Client: The target is L-2-amino-thiazoline-4-carboxylic acid hydrolase from Eubacteriales, or possibly one domain of it.

Target sequence: MPSVEKFKESLTQFQVEDNIIKSINSGYEELVSSSPKKQKAAYFKQAIDIMDDNIPLDKSREILEWNACCKGGAREKASIAFRNENKELSLEEKLKKITKVPNMGKPLLNKDGTITIHAVEYWDGDRFACACSNFNKLKRDYPVSKNYCFCCGGHFKYHYEIMLGLTLKVKEVISSPLDSEGKNSCVFLFEVV

Starting minibinder: MTEEQVKLMMDFVADDFAHEFGIEVDEDFTFETLLSKIPDEGYAELKEELDFEAELFLNYLNN

Backbone model:
């Protein structure tokens, strides 16, 4: 989940051109993390659309992954504990155990050695919902590009790398509730590097 | 949920929410740490996130 301030800083850190940064921030120059959720959601909708049109996908992915939350703290402690408790298990055995870890999704090892992760299956009684605090429980009438979900992809990559002891790449956002009006859940494809 | 599960869930929400406000997270960071550092304007959103995460956690436990 991107924070407003850190996301704006990351555009400069990843050397996004100044004219593109100005376009991304247009009308949101004073937006901060304490601003109303409706305004933050509209900002990230604008930002991801402009990034999709003006920034190579690999760079957009890096920016969004850098903005992933939960690096450190209790989630990281739990990931380290998982690694230490399961160090001797095979990849397939580790993935089976991850299904029992709260909020770490349901991984499937594919025949080609990639990993499909059903990351978020939030059902609101009617549709799949985004868990990101910028969008969750917000009534909105616009789709959001699934490329925004590379932020959540980065979150899962961080913890899976710790739990598995591997280097991973988020190869694809297969599906998202954001661009599908809640018809599809969050699904990622990970590549073992 | 047990008291341990509730505490873990709250600490997970705290990690997520700290990132939103640019609060540094270290190995001693807990929900109580977050409460001491977030601005007053953040409390309403934090309450919404806790309610959402409780719903998510219950759905996970029931499936």
């Amino acid at each position: 989940m991107p924070s407003v301030e850190k996301f704006k800083e990351s555009l400069t850190q990843f050397q996004v051109e100044d004219n593109i940064i100005k376009s991304i921030n247009s009308g949101y120059e004073e937006l901060v993390s304490s601003s109303p959720k409706k305004q933050k959601a509209a900002y990230f909708k604008q930002a991801i659309d402009i990034m999709d049109d003006n920034i190579p996908l690999d760079k957009s992915r890096e920016i969004l992954e850098w903005n992933a939350c939960c690096k450190g703290g209790a989630r990281e402690k739990a990931s380290i504990a998982f690694r230490n408790e399961n160090k001797e298990l095979s990849l397939e055995e580790k993935l089976k155990k991850i299904t029992k870890v709260p909020n770490m999704g349901k991984p499937l090892l594919n025949k080609d050695g990639t990993i499909t992760i059903h990351a978020v299956e939030y059902w609101d009684g009617d549709r799949f919902a985004c868990a990101c605090s910028n969008f969750n429980k917000l009534k909105r009438d616009y789709p959001v590009s699934k490329n925004y979900c590379f932020c959540c992809g980065g979150h899962f990559k961080y913890h899976y790398e710790i739990m598995l002891g591997l280097t991973l790449k988020v190869k694809e956002v297969i599906s998202s509730p954001l661009d599908s009006e809640g018809k599809n859940s969050c699904v990622f494809l990970f590549e073992v590097v | 949920m047990t008291e341990e599960q509730v505490k873990l869930m709250m600490d997970f929400v705290a990690d997520d929410f700290a990132h939103e406000f640019g609060i540094e997270v270290d190995e001693d960071f807990t929900f109580e740490t977050l409460l001491s550092k977030i601005p007053d304007e953040g409390y309403a959103e934090l309450k919404e996130e806790l309610d959402f995460e409780a719903e998510l956690f219950l759905n996970y436990l029931n499936n």

Consultant: Nothing here is measured in a lab: both the structures and the effect of each mutation are computer predictions.

Client: What happens when binder Asn59, in helix 3, goes to Tyr?

Consultant: Asn59 has no consistent contact with the target. The mutation is a predicted gain, and this variant becomes the template. Tyr59 lies against target Glu121 and Tyr122 and hydrogen-bonds to the Glu121 backbone. The larger ring probably reaches a surface that Asn cannot.

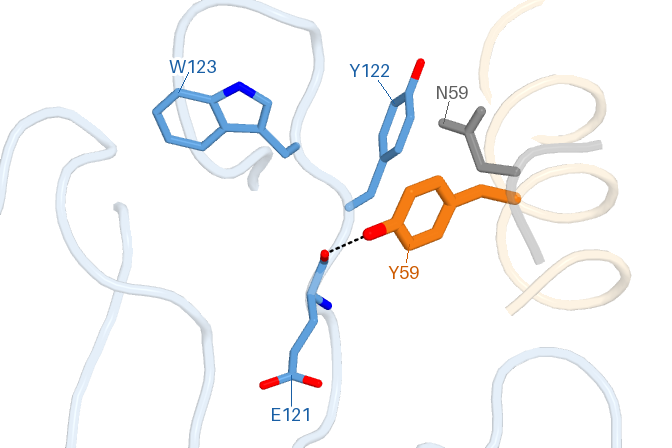
Asn59 to Tyr beside target Glu121, Tyr122 and Trp123, with the old side chain gray, the new one orange and target residues blue. Here and below, any dashes link polar atoms that lie close in one sampled model; the text counts only contacts that most of the models share.

Client: How about binder His19 to Glu, in helix 1?

Consultant: His19 hydrogen-bonds to the backbone of target Met1 and Asn67 and rests on Cys69. The variant scores below the template. Glu19 finds a salt bridge with target Lys6 and a bond to the Cys70 backbone, but these apparently do not replace the histidine's bonds.

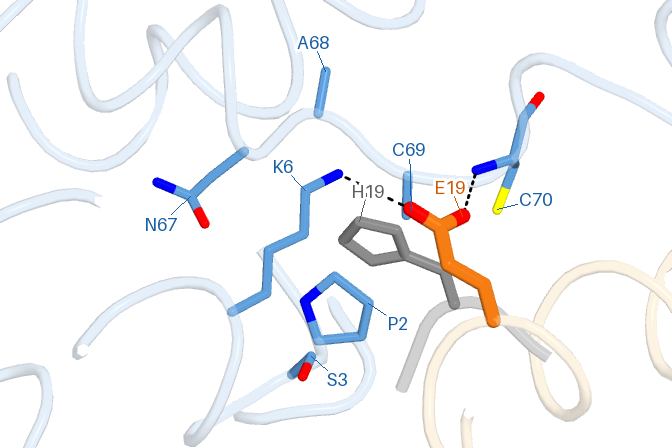
His19 to Glu, with target Lys6, Asn67, Cys69 and Cys70.

Client: And binder Leu8 to Phe together with Glu27 to Asn?

Consultant: Leu8, in helix 1, has no regular partner, while Glu27, in a loop, bonds through its backbone to target Lys77. The pair ranks worse. Asn27 keeps that bond and Phe8 reaches target Ala78, but binder Phe12 loses target Ala74. The added ring may disturb its neighbor, though neither mutation is tested alone.

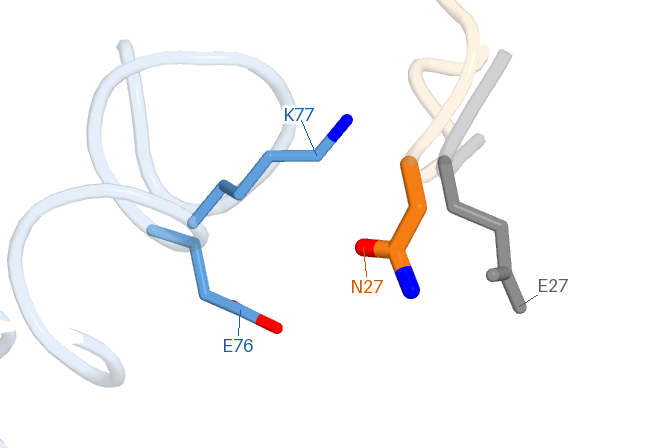
Glu27 to Asn, with target Glu76 and Lys77.

Client: What does binder Asp15 to Tyr do?

Consultant: Asp15, in helix 1, sits against target Gly73 and hydrogen-bonds to the backbone of Ala74 and Arg75. The modelled interaction gets weaker. Tyr15 covers target Cys70, Gly72 and Gly73 but makes neither bond. Ala74 and Arg75 begin a helix, where exposed backbone NH groups welcome a carboxylate, so Asp probably acts as a cap.

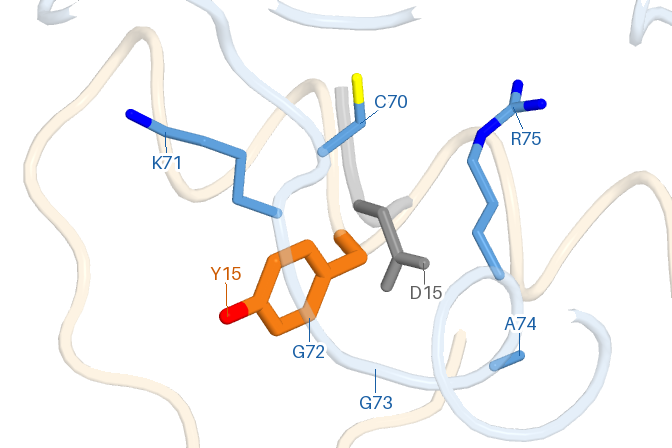
Asp15 to Tyr, with the target stretch from Cys70 to Arg75.

Client: What about binder Phe12 to Leu?

Consultant: Phe12, in helix 1, leans on target Ala74 and Arg75. The mutation is predicted to be harmful. Leu12 touches the same residues, while binder Val25 loses target Gly72. A broad ring may cover this patch better than a smaller aliphatic group.

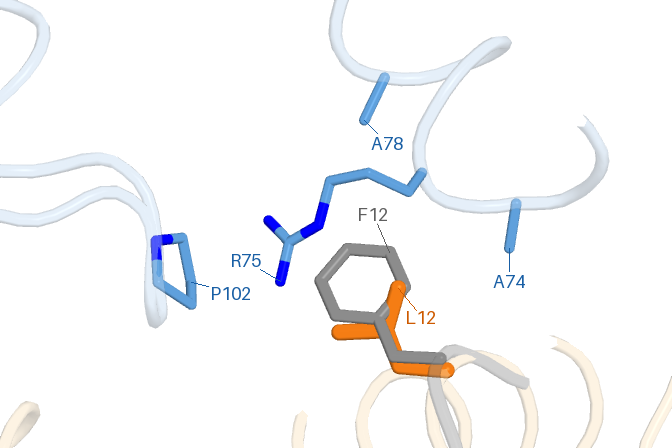
Phe12 to Leu, with target Ala74, Arg75, Ala78 and Pro102.

Client: Suppose binder Asp15 goes to Glu and Tyr59 to Phe.

Consultant: Asp15 bonds to the backbone of target Ala74 and Arg75, and Tyr59 to that of Glu121. Together the mutations give a predicted loss. Glu15 retains both bonds, whereas Phe59 stays against target Glu121 and Tyr122 without a hydrogen bond. Either the missing hydroxyl or the longer, more flexible acid could be responsible.

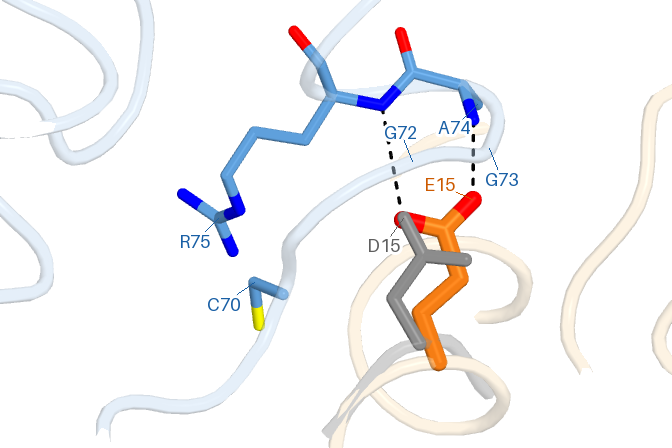
Asp15 to Glu, with target Gly73, Ala74 and Arg75.

Client: How does binder Phe21 to Tyr fare with Glu55 to Asp?

Consultant: Phe21, in helix 1, rests on target Ser33 and Ser34. Glu55, in helix 3, hydrogen-bonds to target Tyr122 and pairs with Lys137. The variant scores above the template and replaces it. Tyr21 keeps both serines, Asp55 only grazes the old partners, and binder Glu20 gains contact with target Ser3 and another bond to Ser33. Tyr may suit this polar patch, but the credit cannot be divided.

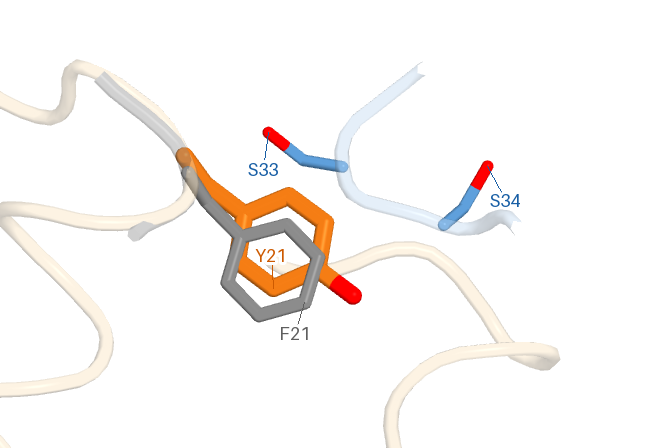
Phe21 to Tyr, with target Ser33 and Ser34.

Client: What if binder His19 goes to Tyr and Tyr59 to Phe?

Consultant: His19 bonds to the backbone of target Met1 and Asn67, and Tyr59 to that of Glu121. This variant ranks worse. Tyr19 keeps the Asn67 bond but trades target Met1 for Lys6, and Phe59 again lacks its hydrogen bond. Binder Asp15 also loses some packing, so the bulkier residue 19 may shift helix 1, although either mutation could matter.

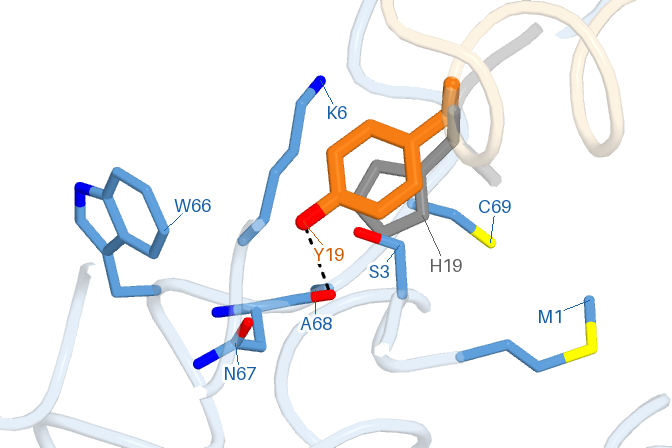
His19 to Tyr, with target Met1, Lys6, Asn67 and Cys69.

Client: And binder Leu8 to Ile with Phe57 to Tyr?

Consultant: Leu8 just brushes target Pro102, while Phe57, in helix 3, lies on Pro102 and Asn103. The pair is predicted to be harmless, with no gain either, so the template stays. Ile8 makes no lasting contact, and Tyr57 keeps only Pro102. Ring contact with the proline may be what counts here.

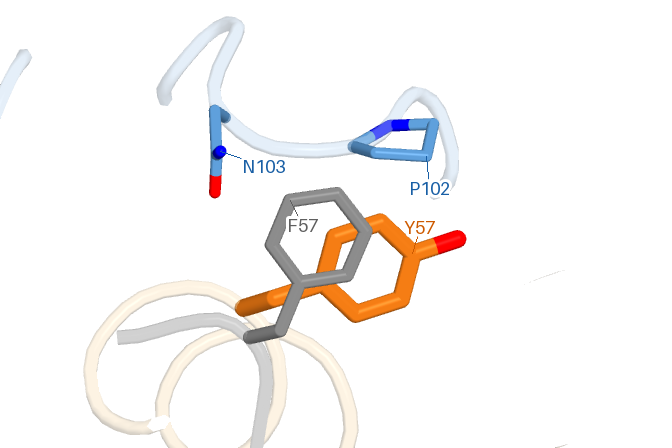
Phe57 to Tyr, with target Pro102 and Asn103.

Client: What comes of binder Glu20 to Leu plus Tyr21 to His?

Consultant: Glu20, in helix 1, touches target Ser3, bonds to Ser33 through both backbone and side chain, and pairs with Lys40. Tyr21 lies on target Ser33 and Ser34. The variant ranks about level and is not adopted. Leu20 keeps the backbone bond and meets target Met1, while His21 still touches Ser33. The salt bridge seems dispensable, perhaps because new packing compensates.

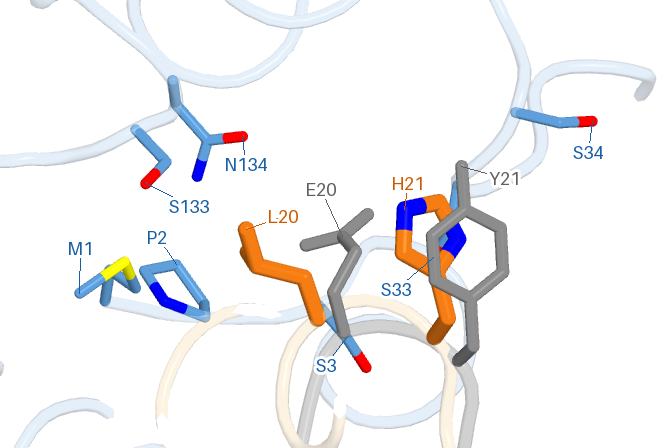
Glu20 to Leu and Tyr21 to His, with target Met1, Ser3, Ser33 and Ser34.

Client: How about binder Glu20 to Arg and Glu53 to Arg?

Consultant: Glu20 pairs with target Lys40. Glu53, in helix 3, pairs with target Arg75 and hydrogen-bonds to Asn103. The modelled interaction weakens. Arg20 bonds to target Ser133 and Arg53 to the Ala131 backbone, but both salt bridges vanish and Arg20 sits near Lys40. Repulsion is a plausible cost, since losing those bridges is tolerated in the Leu20 variant.

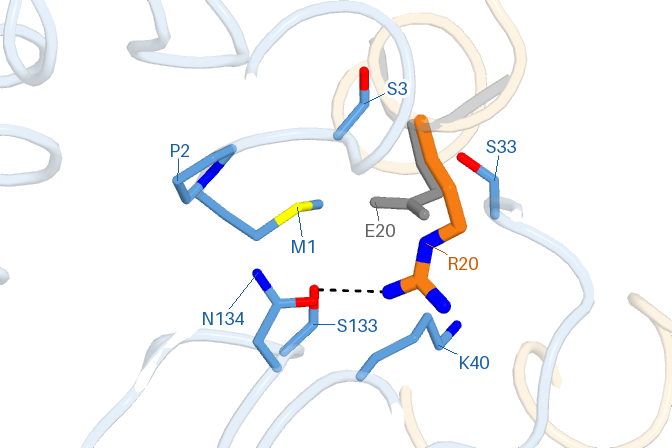
Glu20 to Arg, with target Met1, Ser33, Lys40 and Ser133.

Client: What about binder Glu20 to Ser with Tyr59 to Asp?

Consultant: Glu20 engages target Ser3, Ser33 and Lys40, and Tyr59 engages Glu121 and Tyr122. The result is a predicted loss. Ser20 retains only the backbone bond to Ser33, and Asp59 touches only Tyr122. Both shorter side chains cover less surface, and Asp59 may also be unwelcome near the acidic Glu121.

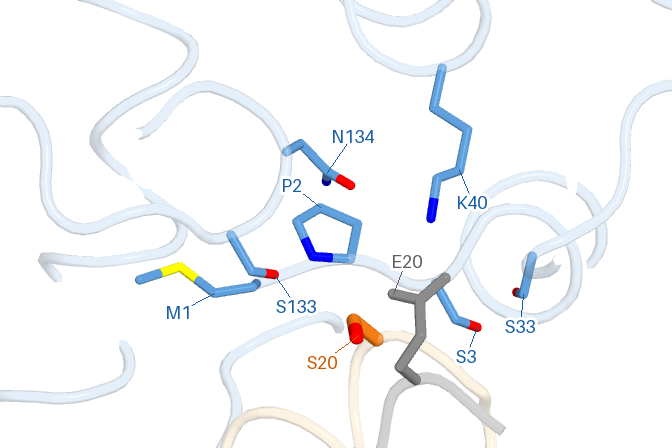
Glu20 to Ser, with target Ser3, Ser33 and Lys40.

Client: And binder Glu27 to Asp alongside Glu49 to Arg?

Consultant: Glu27 has its backbone bond to target Lys77, and Glu49, in helix 3, hydrogen-bonds to target Ser133 and Asn136. The variant scores below the template. Asp27 preserves its bond, while Arg49 keeps Ser133 but exchanges Asn136 for the Ala131 backbone. Binder Glu20 also loses some contacts. A positive charge may fit poorly on this lysine-rich face, though Asp27 could contribute.

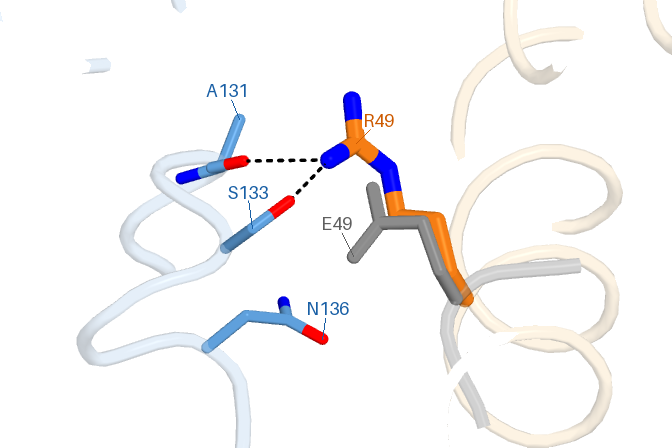
Glu49 to Arg, with target Ala131, Ser133 and Asn136.

Client: What happens with binder Glu53 to Met and Phe57 to Trp?

Consultant: Glu53 interacts with target Arg75 and Asn103, and Phe57 covers Pro102 and Asn103. The pair is predicted to be helpful and becomes the template. Trp57 covers the same residues, while Met53 hardly reaches Asn103. Binder Phe12 gains target Ala78 and binder Val25 gains target Gly72 and Gly73, although binder Tyr59 lets go of target Glu121. The larger ring and the removed charge may allow closer seating, but their effects are not separated.

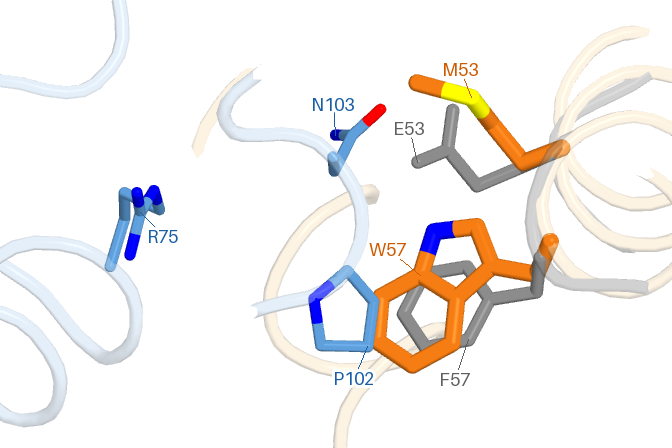
Phe57 to Trp and Glu53 to Met, with target Arg75, Pro102 and Asn103.

Client: How does binder Asp16 to Gln do with His19 to Glu?

Consultant: Asp16, in helix 1, touches target Cys70, and His19 bonds to the backbone of Met1 and Asn67. The combination ranks worse. Gln16 adds contacts with target Met1 and Ser133, but Glu19 drops both histidine bonds, and binder Asp15 loses its bond to target Arg75. Glu19 is harmful alone on an earlier template, making it the likelier cause.

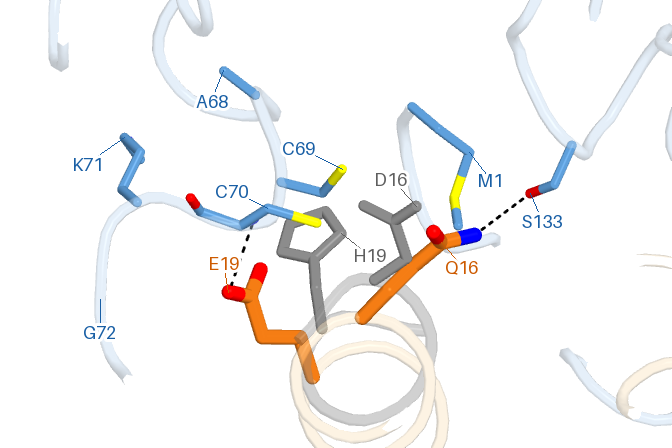
His19 to Glu and Asp16 to Gln, with target Met1, Cys69, Cys70 and Ser133.

Client: What about binder Phe12 to Val with Asp15 to Tyr?

Consultant: Phe12 covers target Ala74, Arg75 and Ala78, and Asp15 bonds to the backbone of the first two. The predicted loss is large. Val12 touches target Cys70 and Arg75 but neither alanine, and Tyr15 lies on Gly72 and Gly73 without the hydrogen bonds. Both changes probably loosen the hold on that target helix.

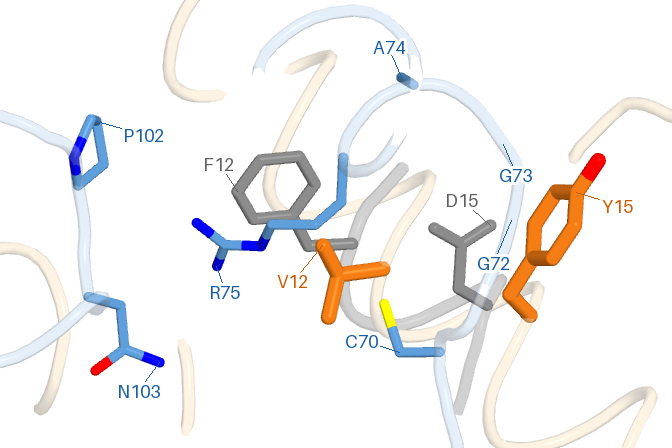
Asp15 to Tyr and Phe12 to Val, with target Cys70, Gly72, Gly73, Ala74 and Arg75.

Client: And binder Tyr21 to Thr with Asp51 to Arg?

Consultant: Tyr21 rests on target Ser33 and Ser34, while Asp51, in helix 3, has no stable target contact. The variant scores far below the template. The prediction cannot place it reliably, so contacts offer no explanation. Losing the ring could matter, as Phe, Tyr and His all have one, but so could the charge reversal.

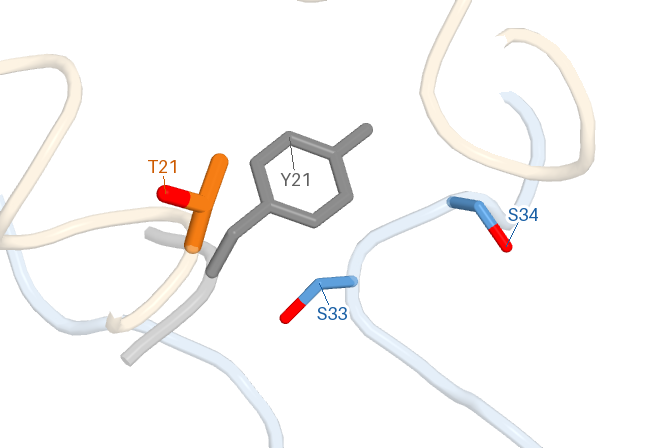
Tyr21 to Thr, with the variant overlaid on the template's pose beside target Ser33 and Ser34.

Client: What does binder Asp15 to Tyr do alone on this template?

Consultant: Here Asp15 touches target Cys70, Gly73 and Ala74 and bonds to the backbone of Ala74 and Arg75. The modelled interaction gets much weaker. Tyr15 spreads along target Cys70 to Gly73 without those bonds, binder Phe12 loses target Ala78, and binder His19 loses target Met1. This supports the capping idea and shows that a large loss does not require Val12.

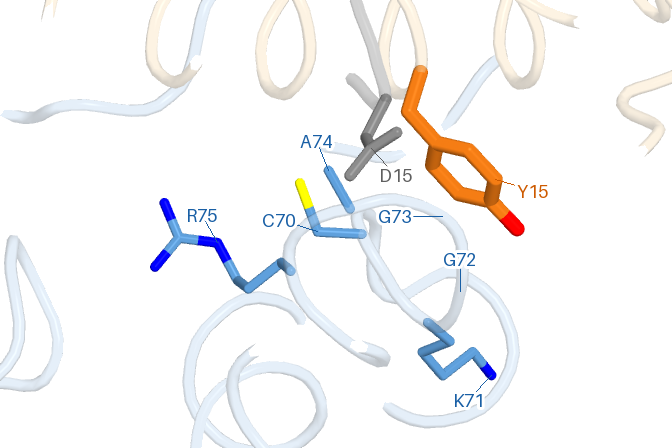
Asp15 to Tyr, with target Cys70, Lys71, Gly72, Gly73, Ala74 and Arg75.

Client: Which design ranks best overall?

Consultant: The one carrying Phe21 to Tyr, Glu53 to Met, Glu55 to Asp, Phe57 to Trp and Asn59 to Tyr. It ranks far better than the start, with a confidently predicted interface.

Its sequence: MTEEQVKLMMDFVADDFAHEYGIEVDEDFTFETLLSKIPDEGYAELKEELDFMADLWLYYLNN

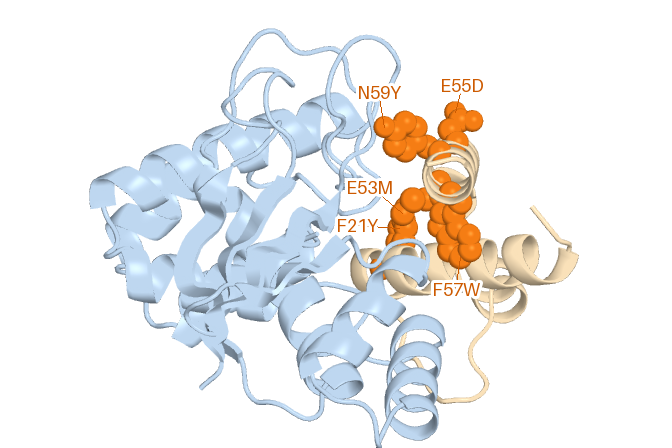
The final complex, with the target pale blue, the binder pale orange and side chains that differ from the start as orange spheres.

Client: So what does this target want from a binder?

Consultant: On binder helix 1, the predictions favor Asp15 bonding to the backbone of target Ala74 and Arg75, Phe12 covering the same helix, and His19 bonding to the backbone of target Met1 and Asn67. They also lean toward a ring at binder position 21, against target Ser33 and Ser34.

On binder helix 3, they favor aromatics: Tyr59 against target Tyr122, and Trp57, introduced with Met53, over target Pro102 and Asn103. Binder Phe52 and Leu56 also meet target Tyr122, and binder Glu45 and Glu48 pair with target Lys40 and Lys37, though these positions are untested.

The predictions argue against Tyr at binder position 15, Glu at 19 and smaller side chains at 12. Every variant that replaces a binder acid with Arg also ranks worse, though always with a second mutation present. Some salt bridges appear expendable, and a new contact seems a poor trade when it costs the backbone hydrogen bonds made by Asp15 or His19.